# Reshaping a minibinder against amidophosphoribosyltransferase

The target was a protein annotated as amidophosphoribosyltransferase, possibly a single domain of it, from an unclassified Candidatus Arthromitus. Its site combined a largely hydrophobic helix near the amino terminus with a surface rich in basic and aromatic residues.

Target sequence: MGKWSKKILDLIYPNLNLCVSCYEKIDDKFICHECMRDIKFNEDFNRVDFNDFHAYNACYYFGTMKNIIYNFKIHKDFRSGEYLSIILNSYIKKLNIKIDYLSYVPRDRNKIKKEGFDQSHYLTKTLSKSLDIPYIKLLYCIGKKHDQKKLDISERTVNIKDKFFINKHVDLSMLRNKKVLIIDDVATTYSTLNEVCGIIKKSTFEMDLSVLTIAKTLI

Starting minibinder, 67 residues: SLLEKLKKIKEKIDEAIDNDENLPEFYKQLREIRKEFMEILDNFPEPPSEEEMKMIKEHADMFKGYL

A model of the two together, with the target as the first chain:
């Protein structure tokens, strides 16, 4: 009886000694040396300032980082997620800013049901444990679903935008004068980040809001 | 069958996801679901068939992060 539970869990959470980027066999825990050397870190710790938030990125989105993120999002490789959380933890520690709470850009609930877990939630929960910083769910997301047969092509592209709402289970007054870091697993467009952060800033007292993405896209 | 029991587990996960704005309650529900999942697997009278194992592997993504 007990051996069948382990066998089923191993199908859900396989433990293969493979590089999280290239899937070649390795002796190391996560990544081969060649793929690790190809990672381009943001060593400047520069930020981009927007009206409602400061934007940071840990890495750049190409090569090894593109592969790891693909394996995490598409193959649901938890080892890729663990490695990404290690990268983020190291970046946050070196960034050396005060953080009172972590949060994340939520994924559409229906996509979570169909495709599995929310990657930003996973990373944020994992970072919360490793940094010993509480995390909160500030927003929830409802994906915009539209009957494309009823719209012309130009209207269909406009109507696919997700909608974000303040989570009523969070007492936003507790965030007054607090520093919040939002974790984003994939480079969400700055248009989406402006919308998300704008909603938070309208609904909360004064807070210092920052966003950290794993890898910045160039285009 | 084992697949039918696992489908019911997935339905409970989906119900918990519908409540994920309330994180304490969401994690309470997940702990209860994990317990039920382990009880199903520990008490199942036969080893899963090869077809059952294939179906579980093909749908593993639906359980990752919740069990």
């Amino acid at each position: 009886m007990g051996k069948w539970s382990k066998k089923i869990l191993d199908l859900i959470y396989p433990n293969l000694n493979l590089c999280v980027s290239c899937y070649e066999k390795i002796d190391d825990k996560f990544i081969c040396h060649e793929c690790m050397r190809d990672i381009k870190f943001n060593e400047d710790f520069n930020r981009v300032d927007f009206n409602d938030f400061h934007a940071y990125n840990a890495c750049y989105y190409f090569g090894t980082m593109k592969n790891i993120i693909y394996n995490f999002k598409i193959h649901k490789d938890f080892r890729s997620g663990e490695y990404l959380s290690i990268i983020l933890n190291s970046y946050i520690k070196k960034l050396n800013i005060k953080i009172d709470y972590l949060s994340y850009v939520p994924r559409d609930r229906n996509k979570i049901k169909k495709e599995g877990f929310d990657q930003s939630h996973y990373l944020t929960k994992t970072l919360s444990k490793s940094l010993d910083i509480p995390y909160i769910k500030l927003l929830y997301c409802i994906g915009k679903k539209h009957d494309q047969k009823k719209l012309d092509i130009s209207e269909r592209t406009v109507n696919i935008k997700d909608k974000f709402f303040i989570n009523k289970h969070v007492d936003l007054s507790m965030l007054r004068n607090k520093k919040v870091l939002i974790i984003d697993d994939v480079a969400t467009t700055y248009s989406t980040l402006n919308e998300v952060c704008g909603i938070i800033k309208k609904s909360t007292f004064e807070m210092d809001l920052s966003v950290l993405t794993i890898a910045k896209t160039l285009i | 069958s084992l697949l039918e029991k696992l489908k019911k587990i997935k339905e409970k996960i989906d119900e918990a996801i519908d409540n994920d704005e309330n994180l304490p309650e969401f994690y309470k529900q997940l702990r209860e679901i994990r317990k039920e999942f382990m009880e199903i697997l520990d008490n199942f009278p036969e080893p899963p068939s090869e077809e059952e194992m294939k179906m579980i592997k093909e749908h593993a993504d639906m359980f990752k992060g919740y069990l």

The binder's first helix and the following loop faced target Arg109 and Lys113. Its second and third helices, with their connecting loop, covered target Trp4, Ile8, Leu9 and Ile12. All structures and binding outcomes here were computer predictions rather than measurements.

## Trial 1

Lysine 10 was swapped to aspartate, aspartate 14 to glutamine and aspartate 20 to glutamate. Predicted affinity fell far below that of the starting design.

Binder Lys10 had hydrogen-bonded to the backbone of target Lys113, Asp14 had rested against that lysine, and Asp20 had formed a salt bridge with target Arg109. The variant could not be placed reliably, and no single swap could be blamed.

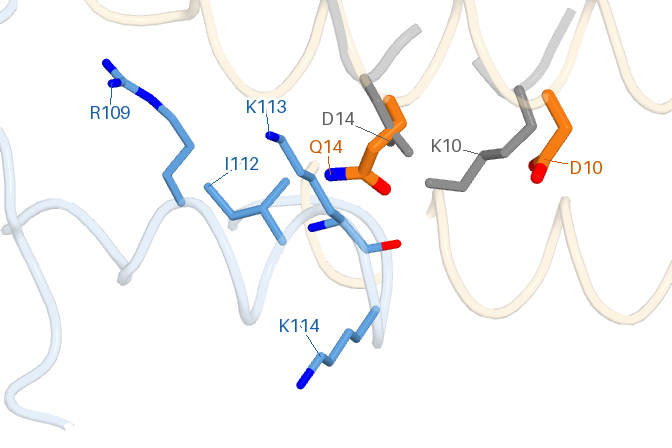
Lysine 10 to aspartate and aspartate 14 to glutamine, overlaid on the earlier pose near target Arg109 and Lys113, with old side chains gray, new ones orange and target residues blue. Only one of the repeated predictions is pictured each time, with dashes for its possible hydrogen bonds; the text counts only contacts that most of the models share.

## Trial 2

Given aspartate 20 to phenylalanine, the variant was expected to fall far short of the starting design in binding.

An aromatic ring could not replace the carboxylate that had paired with target Arg109, and no dependable pose emerged. That charge pair probably helped anchor the binder's loop.

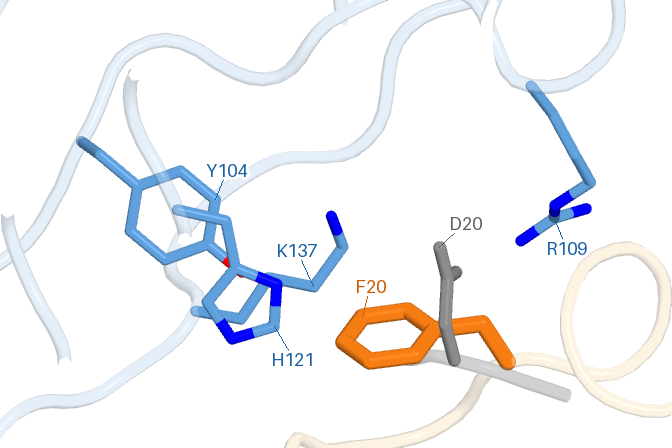
Aspartate 20 to phenylalanine, overlaid on the earlier pose near target Arg109 and Lys137.

## Trial 3

With isoleucine 17 swapped to leucine, the binder was predicted to bind less strongly.

Ile17, in the first helix, had nestled against target Arg109, Ile112 and Lys113. Leucine kept the backbone hydrogen bond to Arg109 but stopped packing against it, and binder Lys10 lost its hydrogen bond. Since the two side chains are isomers, the branch point seemed to matter more than hydrophobicity.

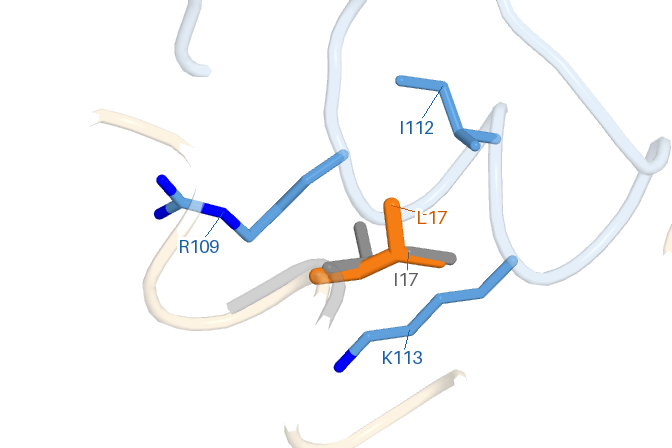
Isoleucine 17 to leucine, beside target Arg109, Ile112 and Lys113.

## Trial 4

The swaps were isoleucine 17 to tryptophan, aspartate 18 to tryptophan and phenylalanine 37 to leucine. What followed was a large impairment of modelled binding.

Next to Ile17, binder Asp18 had formed a salt bridge with target Lys113, while Phe37 in the second helix had touched target Leu9. No credible pose remained. Crowding by two indole rings and the lost charge were plausible causes, though neither was isolated.

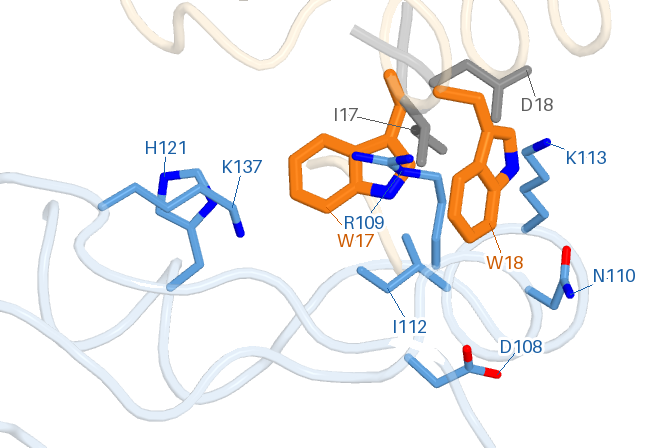
Isoleucine 17 and aspartate 18 to tryptophan, overlaid on the earlier pose near target Arg109, Ile112 and Lys113.

## Trial 5

Leucine 23 to isoleucine was evaluated next, and the result was a looser predicted binder than the starting design.

Both side chains, at the start of the second helix, lay against target Tyr135 and Lys137, so local contacts did not explain the decline. Farther away, binder Lys64 lost its hold on target Lys76.

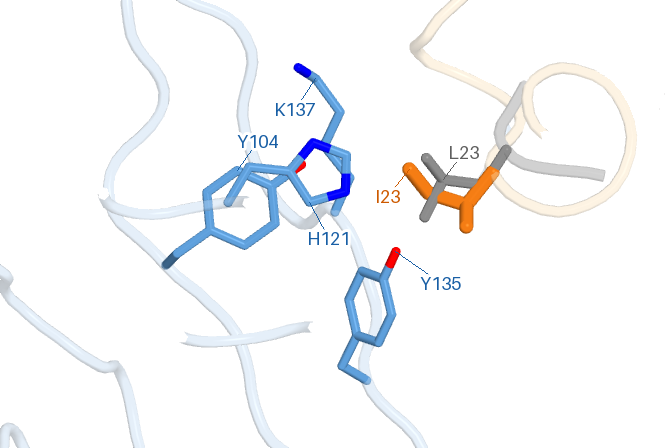
Leucine 23 to isoleucine, beside target Tyr135 and Lys137.

## Trial 6

For glutamate 21 to aspartate, computed binding strength seemed higher than for the starting design.

The shorter loop residue kept the salt bridge to target Arg109 and the backbone hydrogen bond to target Asn167, while giving up contact with His169. Binder Leu23 newly reached target Ile136, so the loop may have settled more comfortably. This variant became the best design so far.

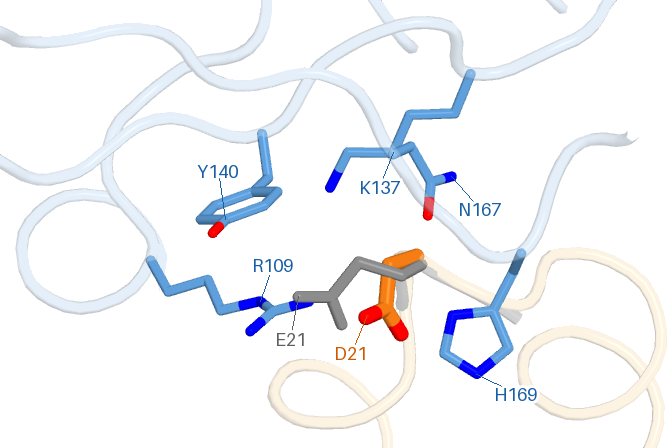
Glutamate 21 to aspartate, beside target Arg109, Asn167 and His169.

## Trial 7

For proline 47 to glutamate, predicted affinity rose relative to the best design so far.

In the loop between the second and third helices, proline had leaned on target Trp4. Glutamate preserved that contact and added a salt bridge to target Lys7. Either the charge pair or a freer backbone could have helped. The swap was carried forward with Asp21.

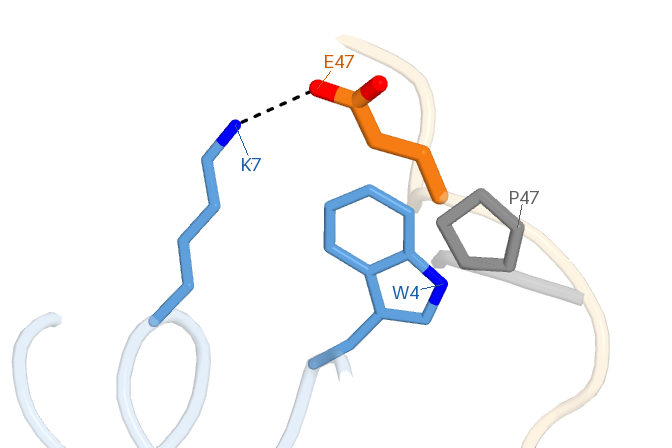
Proline 47 to glutamate, beside target Trp4 and Lys7.

## Trial 8

Given aspartate 14 to glutamine alone, the variant was expected to bind far more weakly than the best design so far.

Binder Asp14 had lain against target Lys113, whereas the longer, neutral glutamine left the binder without a trustworthy placement. Length or charge could have been responsible, and this swap might have sufficed to cause the decline in trial 1.

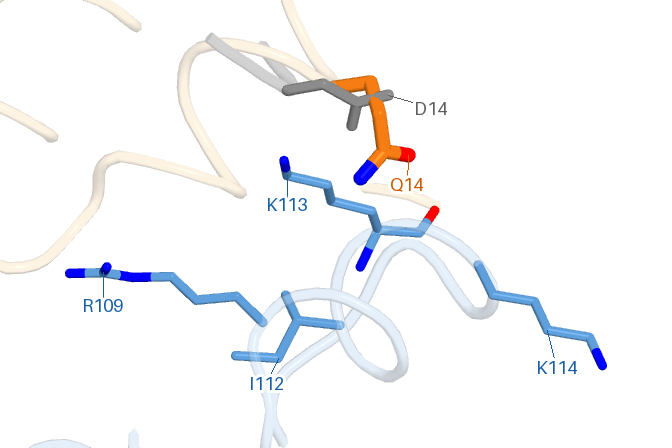
Aspartate 14 to glutamine, overlaid on the earlier pose near target Lys113 and Lys114.

## Trial 9

With aspartate 61 swapped to tyrosine, the binder was predicted to bind about as strongly as before.

This third-helix position kept its contact with target Lys76 and extended to Glu115 and Gly116. Meanwhile, binder Phe63 left target Ile12, and binder Lys64 lost a backbone hydrogen bond to target Tyr13. Gains and losses may have cancelled, and Asp61 stayed.

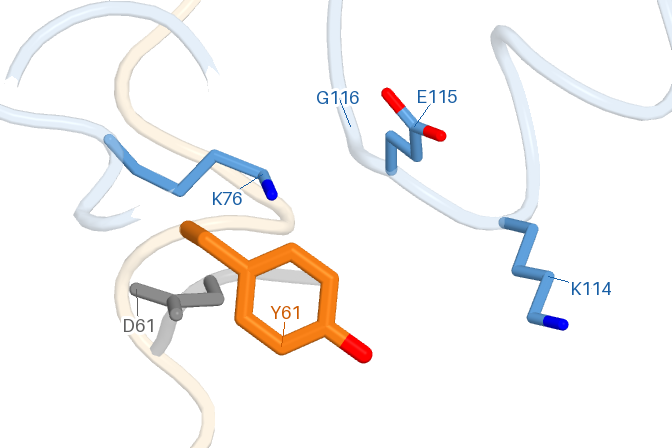
Aspartate 61 to tyrosine, beside target Lys76, Glu115 and Gly116.

## Trial 10

Aspartate 42 was swapped to alanine, aspartate 61 to tyrosine and methionine 62 to tyrosine. The predicted consequence was impaired binding.

Asp42, in the second helix, had hydrogen-bonded to target Ser5 and the backbone of Gly2. Alanine, lacking a polar side chain, made only a backbone bond to Gly2. Binder Tyr61 met target Lys76 and Gly116, while Tyr62, like the methionine, only grazed the target. The lost hydrogen bonds were a plausible but unisolated cause, and none of the swaps was kept.

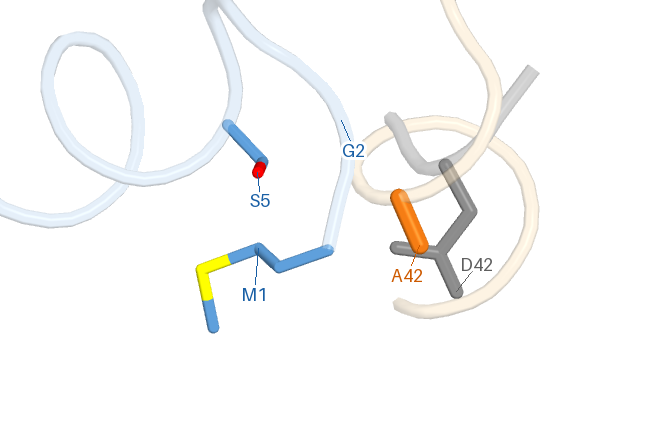
Aspartate 42 to alanine, beside target Met1, Gly2 and Ser5.

## Trial 11

Aspartate 14 to asparagine, aspartate 21 to isoleucine and glutamate 47 to tyrosine were evaluated together, and gave a tighter predicted binder than the best design so far.

Asn14, close to aspartate in size, stayed against target Lys113. Ile21 gave up salt bridges to target Arg109 and Lys137, but lay against Tyr140, Asn167 and His169 and kept the backbone hydrogen bond to Asn167. Tyr47 retained target Trp4 without the bridge to Lys7.

Packing may have compensated for the lost charges, although this trial alone could not apportion credit. All three swaps were carried forward.

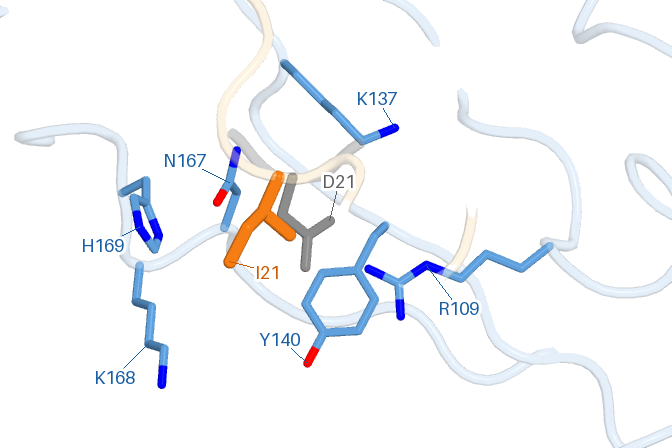
Aspartate 21 to isoleucine, beside target Arg109, Tyr140, Asn167 and His169.

## Trial 12

When tyrosine 47 was returned to glutamate, computed binding strength seemed far lower than for the best design so far.

Glutamate still touched target Trp4 and regained the bridge to Lys7, while binder Asp20 lost a bridge to target Lys137. This reversal isolated the value of Tyr47 in this background, and tyrosine stayed. Its broad ring probably suited the target's indole better than glutamate did, even though glutamate had improved on proline.

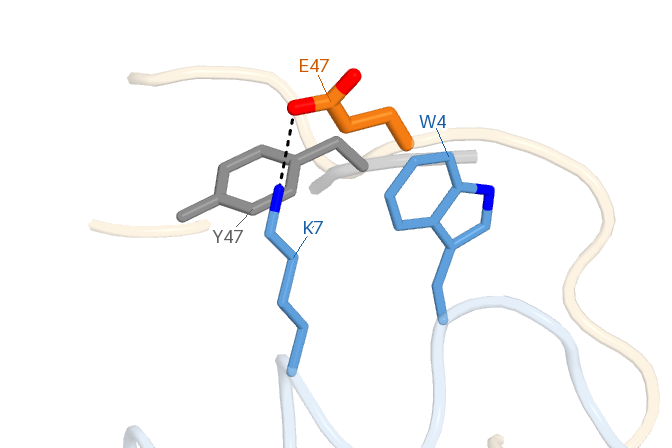
Tyrosine 47 to glutamate beside target Trp4 and Lys7, with the old binder overlaid on the new pose.

## Trial 13

Aspartate 61 to tyrosine was tried again, and predicted affinity fell steeply relative to the best design so far.

By now binder Asp61 hydrogen-bonded to target Tyr13 through both backbone and side chain. Tyrosine lost both bonds, despite keeping contact with target Lys76 and Phe78 and adding Gly116. Asp61 had lacked those bonds in trial 9, which may explain why the same swap had been harmless then. Aspartate was retained.

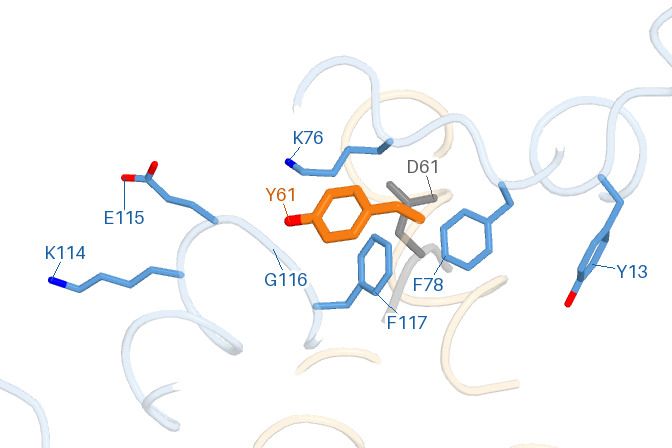
Aspartate 61 to tyrosine, beside target Tyr13, Lys76, Phe78 and Gly116.

## Trial 14

Given asparagine 14 to isoleucine, the variant was expected to trail the best design so far in binding by a wide margin.

Asparagine had rested on target Lys113, but isoleucine yielded no reliable pose and was dropped. Since aspartate and asparagine were tolerated while glutamine and isoleucine were not, the position appeared to need a short polar side chain rather than a negative charge.

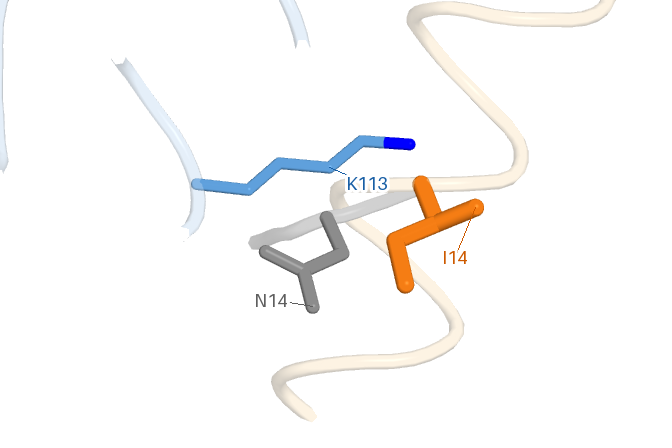
Asparagine 14 to isoleucine, overlaid on the earlier pose near target Lys113.

## Trial 15

With leucine 23 swapped to methionine, the binder was predicted to hold the target about as strongly as the best design so far.

Methionine kept contact with target Lys137 but lost Tyr135. Its flexible chain may have fitted where isoleucine, branched next to the backbone, had sat less well. Leucine was retained.

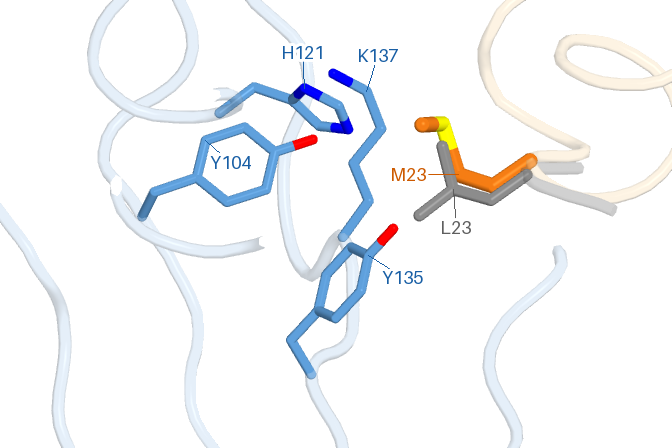
Leucine 23 to methionine, beside target Tyr135 and Lys137.

## What the target asked of a binder

The best design overall came from trial 11 and was predicted to bind far better than the start. Its net swaps were aspartate 14 to asparagine, glutamate 21 to isoleucine and proline 47 to tyrosine.

Final sequence: SLLEKLKKIKEKINEAIDNDINLPEFYKQLREIRKEFMEILDNFPEYPSEEEMKMIKEHADMFKGYL

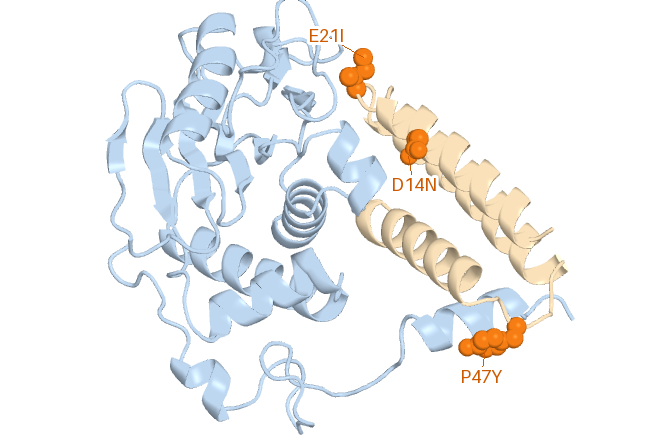
The final complex, with the target pale blue, the binder pale orange and side chains differing from the start as orange spheres.

Around target Arg109 and Lys113, the predictions favored a short polar residue at binder position 14, isoleucine at 17 and aspartate at 20. Binder Asp18 supplied another salt bridge but was never tested alone. Position 21 accepted aspartate or isoleucine, both preserving the backbone bond to target Asn167, and position 23 accepted leucine or methionine.

Toward the target's amino terminus, they favored tyrosine at binder position 47 against target Trp4, and aspartate at 61 once it could bond to target Tyr13. Support for binder Asp42 beside target Ser5 was less direct.

The predictions argued against glutamine or isoleucine at binder position 14, altered branching at 17 or 23, phenylalanine at 20, and trading the hydrogen bonds of Asp61 for bulk. An added salt bridge did not guarantee stronger predicted binding, and a swap tolerated in one design could be costly in another.